# A helical minibinder on a RecG-related protein

The surface this binder covers is built from helices and adjoining loops, with nonpolar side chains lying among charged and polar ones. It belongs to our target, a bacterial ATP-dependent DNA helicase RecG C-terminal domain-containing protein, possibly just one domain of it.

Here is the target: MKMQHFDLCPIPSSNISDLNLALFIYEYLPQAVSQEILEQNERTVNEQLAATKMIASVDEPIPTVLGILTIGKRPQDFLHGAYIQFLRIDGNELTDEIFDSEEIRGAISDQIRRLDEKLMGHNRVAVDITSGPIEKRTADYPLEALQQITRNAIMHRTYEGTHAPVRVNWFNNRIEILSPGGVFGGVTKDNFGDPGATDYRNPNLAEAMRTLGFVQRFGMGIPIARRLLSKNGNAEPNFSLLDTFINVTIYRNDRNDS

And here is the starting minibinder, 86 residues long: SDGEVAGMTKAQLRARYREVAKEMAYQESDDDRPFVAPLVAIARVLASRSSPADRRRMERAIARGQEGTPEGIALLIFTIWALLNK

Every structure, and every verdict on whether an edit helps, harms or preserves binding, is computed rather than measured. Each candidate is made from the running best and compared with it.

## Helix 2 and the target's Tyr26

We begin with Y26W. Both chains have a Tyr26: the binder's, on helix 2, rests against target Leu23, Tyr26 and Glu27 and hydrogen-bonds to that glutamate. The edit is predicted to be severely damaging. No reliable bound arrangement emerges, so we can only suspect that tryptophan is too bulky.

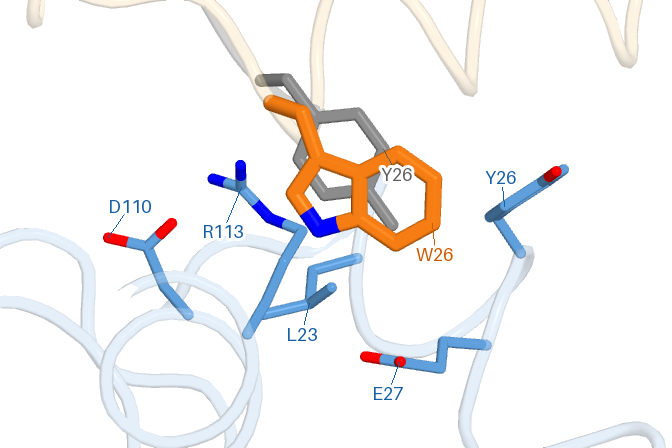
Y26W, with the old side chain in gray, the new in orange, and target residues including Leu23, Tyr26 and Glu27 in blue. Here and below, any dashes link polar atoms that lie close in one sampled model; a bond that most other predictions lack is treated as absent in the text.

Y26R replaces the same tyrosine, putting a positive charge near target Glu27. Predicted binding is sharply reduced. The binder's placement is again uncertain; perhaps a flexible, charged chain suits the neighboring leucine and aromatic ring poorly.

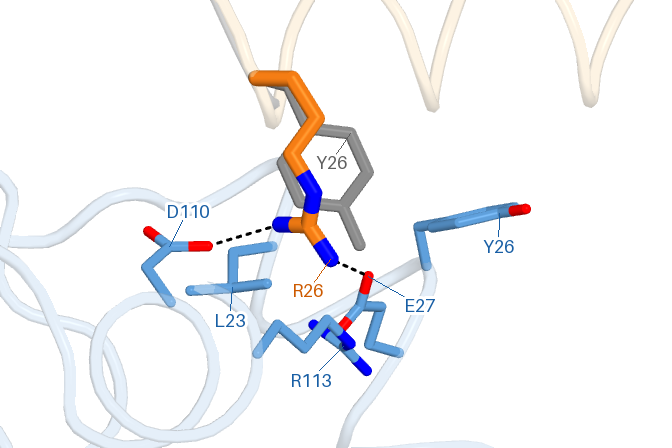
Y26R beside target Leu23, Tyr26 and Glu27.

K22I/Y26N/F78W changes that tyrosine along with binder Lys22, which lies on target Tyr26, and Phe78 of helix 5, which meets target Leu29, Val45 and Gln48. It comes out far behind in the prediction. With three edits and no trustworthy structure, we cannot assign blame.

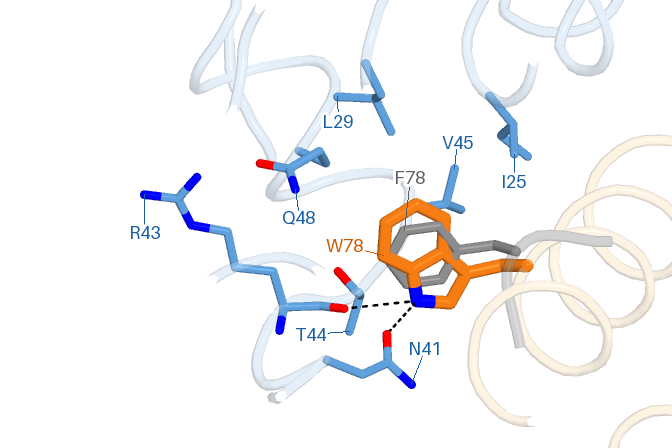
F78W near target Leu29, Val45 and Gln48.

## Helix 5 at the target's Val45

L75Q puts an amide in place of a helix 5 leucine that only grazes target Val45. Predicted binding is greatly improved, and this becomes the running best. Gln75 hydrogen-bonds to the Val45 backbone, while binder Arg57 gains contact with target Glu42, and binder Phe78 with target Leu38. A polar side chain plausibly suits this exposed backbone better than leucine does.

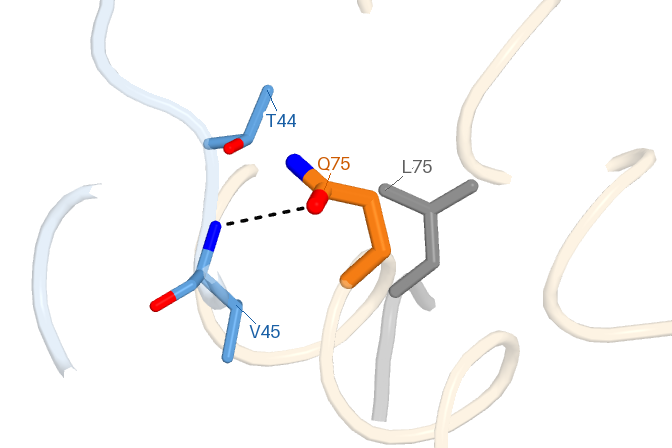
L75Q beside target Thr44 and Val45.

## Along helix 2 and out to the tail

Y17F removes the hydroxyl from a helix 2 tyrosine that brushes target Ile25. It underperforms in silico. Phe17 has no lasting target contact, and binder Ile77 and Phe78 lose target Ala22 and Ile25, respectively. The effect may be indirect, through the seating of helix 5.

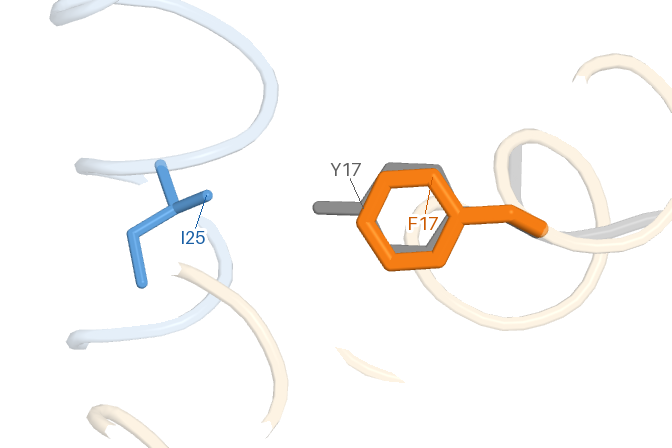
Y17F near target Ile25.

R18L replaces the next residue, an arginine in faint contact with target Tyr26. Predicted binding is essentially unchanged, and the edit is not kept. Leucine settles against the ring, but binder Phe78 loses target Ile25, possibly offsetting that gain.

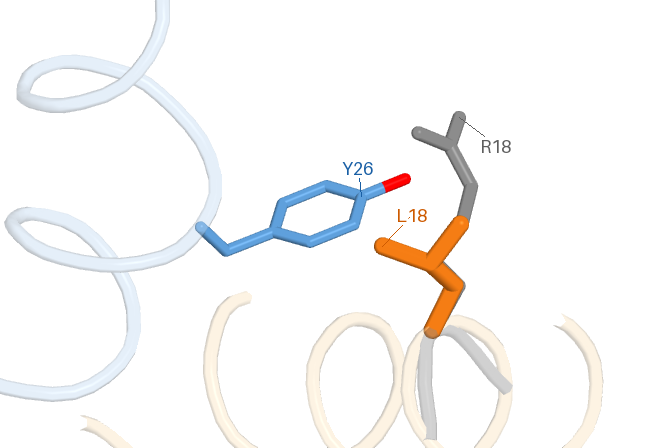
R18L beside target Tyr26.

M24A shortens a helix 2 methionine that covers target Ala22. This is predicted to be tolerated, though the running best stays. Alanine just skims target Asn20 and Ala22, and binder Phe78 and Trp81 lose some packing. Methionine's length appears dispensable.

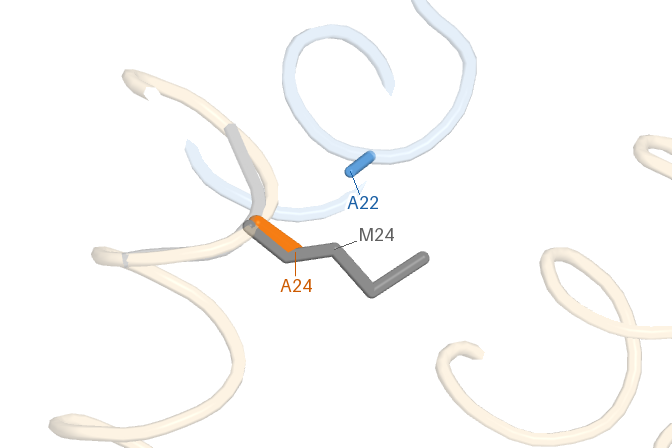
M24A beside target Ala22.

M24S swaps that same methionine for a small, polar residue. It comes out behind in the prediction. Like alanine, serine hardly reaches target Ala22, so the difference may lie in its polarity or its weaker tendency to form helices.

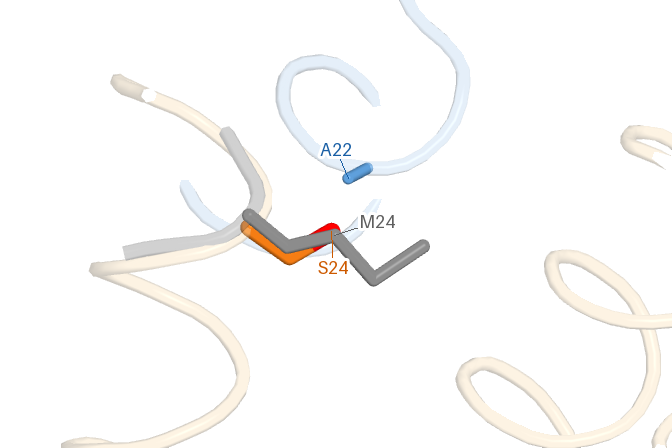
M24S beside target Ala22.

M24Y puts an aromatic ring there instead. Predicted binding is reduced. Tyrosine still covers target Ala22, but binder Asp30 loses its salt bridge to target Arg74, and binder Phe78 leaves target Val45. Accommodating the ring may shift the binder.

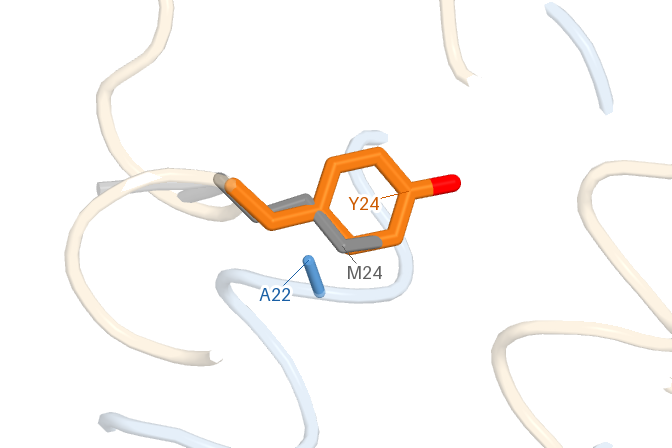
M24Y beside target Ala22.

In the binder's tail loop, N85Q lengthens an asparagine that meets target Gln35 through packing and a backbone hydrogen bond. The edit is predicted to be tolerated but is not carried forward. Glutamine only brushes target Gln35 and Glu39, suggesting that the original bond contributes little.

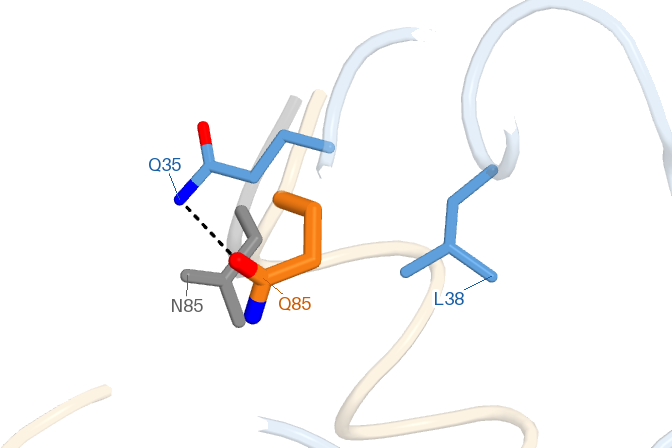
N85Q near target Gln35 and Leu38.

A25G/Y26F/D30N alters binder Tyr26, with its bond to target Glu27, and the loop residue Asp30, with its bridge to target Arg74. It also replaces binder Ala25, which nestles among target Ala22, Leu23 and Tyr26 and makes a backbone hydrogen bond with Asn20. The candidate underperforms badly in silico and has no dependable placement. Glycine could loosen the helix and asparagine removes a charge, but we cannot separate the edits.

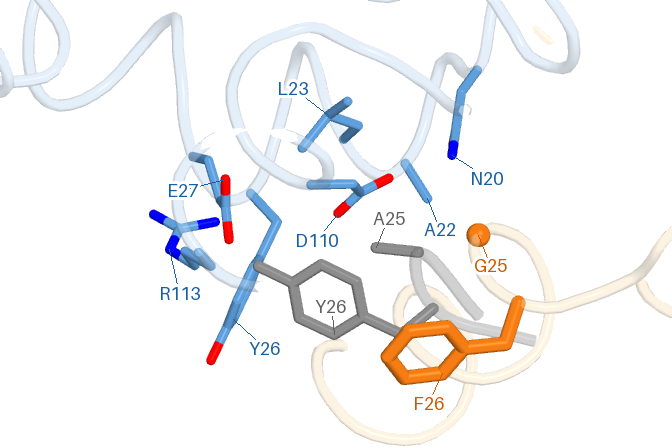
A25G/Y26F near target Asn20, Ala22, Leu23, Tyr26 and Glu27.

K22Y exchanges the lysine lying on target Tyr26 for a ring. It is predicted to be highly damaging. The new tyrosine still touches that target residue, and binder Arg18 joins it, but binder Ala25 loses its contact there. Possibly the added bulk pries that close fit apart.

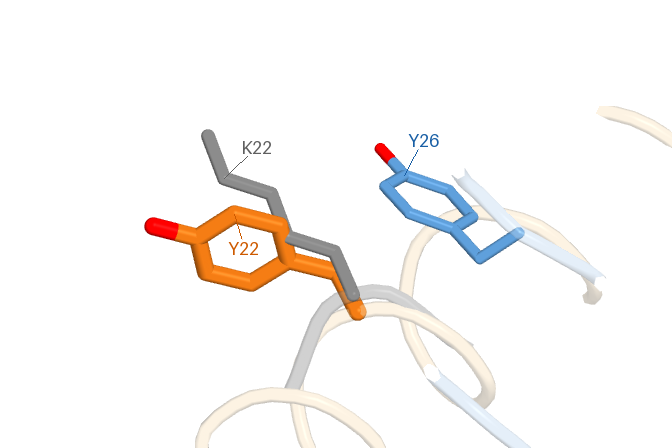
K22Y beside target Tyr26.

## Helices 2 and 5 around the target's Ile25

I77L moves the branch point of a helix 5 side chain that sits on target Ala22 and Ile25. It comes out ahead in the prediction and joins L75Q in the running best. The partners stay the same, so contacts do not explain the gain; leucine's greater preference for helices might.

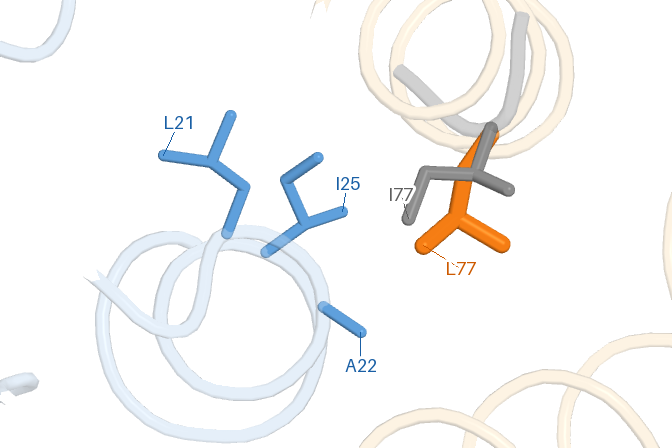
I77L near target Leu21, Ala22 and Ile25.

Y17W/Y26S/F78Y changes three binder rings. Tyr17 grazes target Ile25, Tyr26 meets target Leu23, Tyr26 and Glu27, and Phe78 now spans target Ile25, Leu29, Leu38, Val45 and Gln48. Predicted binding is about unchanged, and the running best stands. Trp17 reaches target Ile25 and Tyr26, and Tyr78 hydrogen-bonds to target Gln48 and the Arg43 backbone. Ser26, however, holds no steady contact, so gains and losses may cancel.

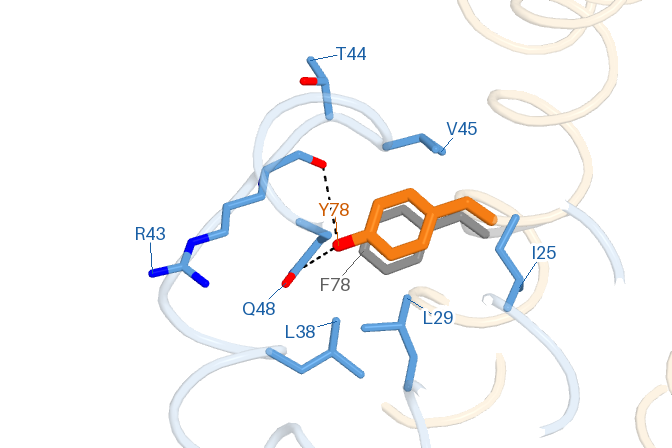
F78Y among target Ile25, Leu29, Arg43, Val45 and Gln48.

R18L/Y26F/F78L revisits two of those rings, plus the arginine at the edge of target Tyr26. It outperforms the running best in silico, and all three edits are kept. Leu18 lies against target Tyr26, Phe26 against target Leu23 and Tyr26, and Leu78 against target Ile25 and Val45. Binder Arg57 gains hydrogen bonds to the backbone of target Leu38 and Glu39. The binder may be seating better overall, though no single edit can take the credit.

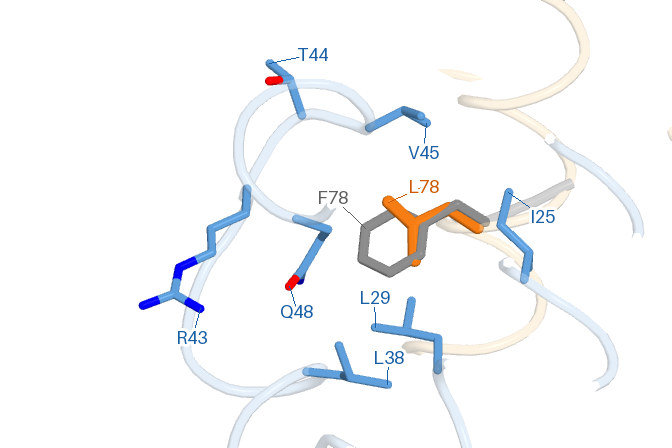
F78L among target Ile25, Leu29, Leu38 and Val45.

A74M enlarges a helix 5 alanine tucked against target Leu21 and Val45. Predicted binding is greatly reduced. Methionine reaches target Leu21, Ala22 and Ile25, but binder Met24 and Gln75 lose packing, and binder Arg57 loses a bond to the backbone of target Asn41. The longer chain probably acts as a wedge.

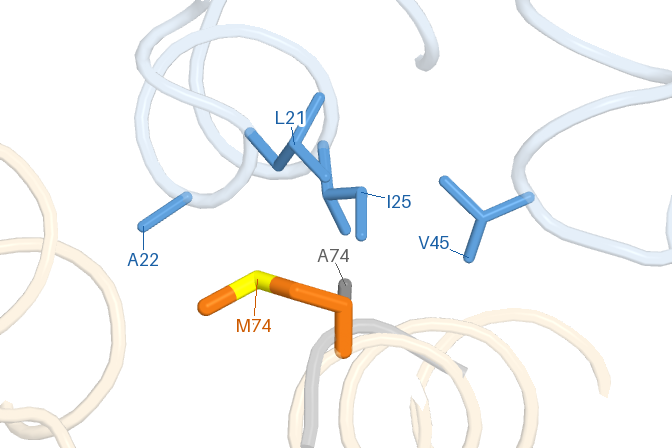
A74M among target Leu21, Ala22, Ile25 and Val45.

Q75S shortens the glutamine, which by now rests on target Thr44 and Val45 and hydrogen-bonds to the backbone of Arg43 and Val45. It is predicted to be tolerated, leaving the running best in place. Serine scarcely reaches target Val45, and binder Arg57 loses bonds to target Leu38 and Asn41. The earlier gain here may therefore owe more to removing leucine than to glutamine's particular bonds.

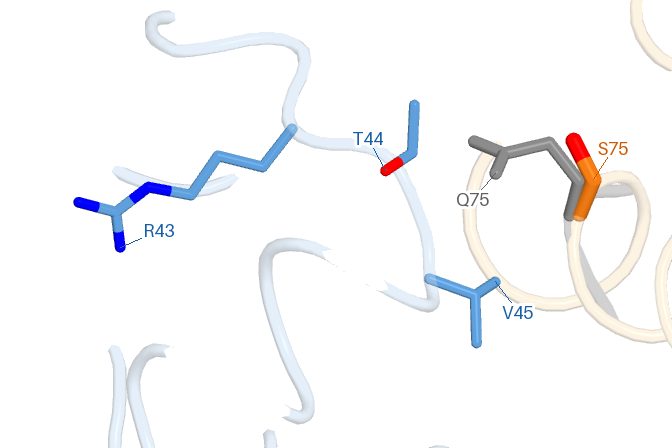
Q75S beside target Arg43, Thr44 and Val45.

## The whole interface

The overall best carries R18L/Y26F/L75Q/I77L/F78L. It comes out far ahead of the start in the prediction, with a confidently modelled interface.

Its sequence is: SDGEVAGMTKAQLRARYLEVAKEMAFQESDDDRPFVAPLVAIARVLASRSSPADRRRMERAIARGQEGTPEGIAQLLLTIWALLNK

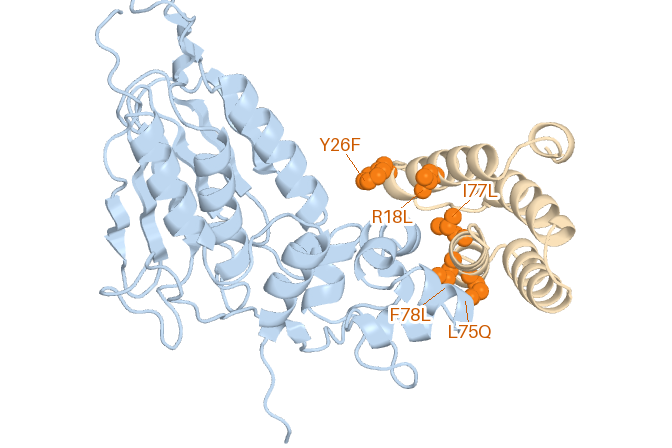
The final complex, with the target in pale blue, the binder in pale orange, and side chains that differ from the start as orange spheres.

So what does this target want? On helix 2, the predictions favor close packing around target Leu23 and Tyr26, supplied by small Ala21 and Ala25, Lys22, Leu18 and Phe26. They disfavor tyrosine at binder position 22, tryptophan or arginine at 26, and phenylalanine at 17. Position 24 accepts methionine or alanine more readily than serine or tyrosine.

On helix 5, facing target Leu21, Ala22, Ile25 and Val45, the predictions favor alanine over methionine at 74, a polar residue over leucine at 75, and leucine at 77. Leucine also suits 78, at least with its companion edits. Around the rim, binder Asp30 and Arg60 form salt bridges with target Arg74 and Glu42, Arg57 bonds to the target's backbone, and Trp81 meets target Pro30 and Gln35, though none of these is tested alone. Overall, the predictions favor snug nonpolar packing, polar side chains beside exposed backbone, and no added bulk where the helices already sit close.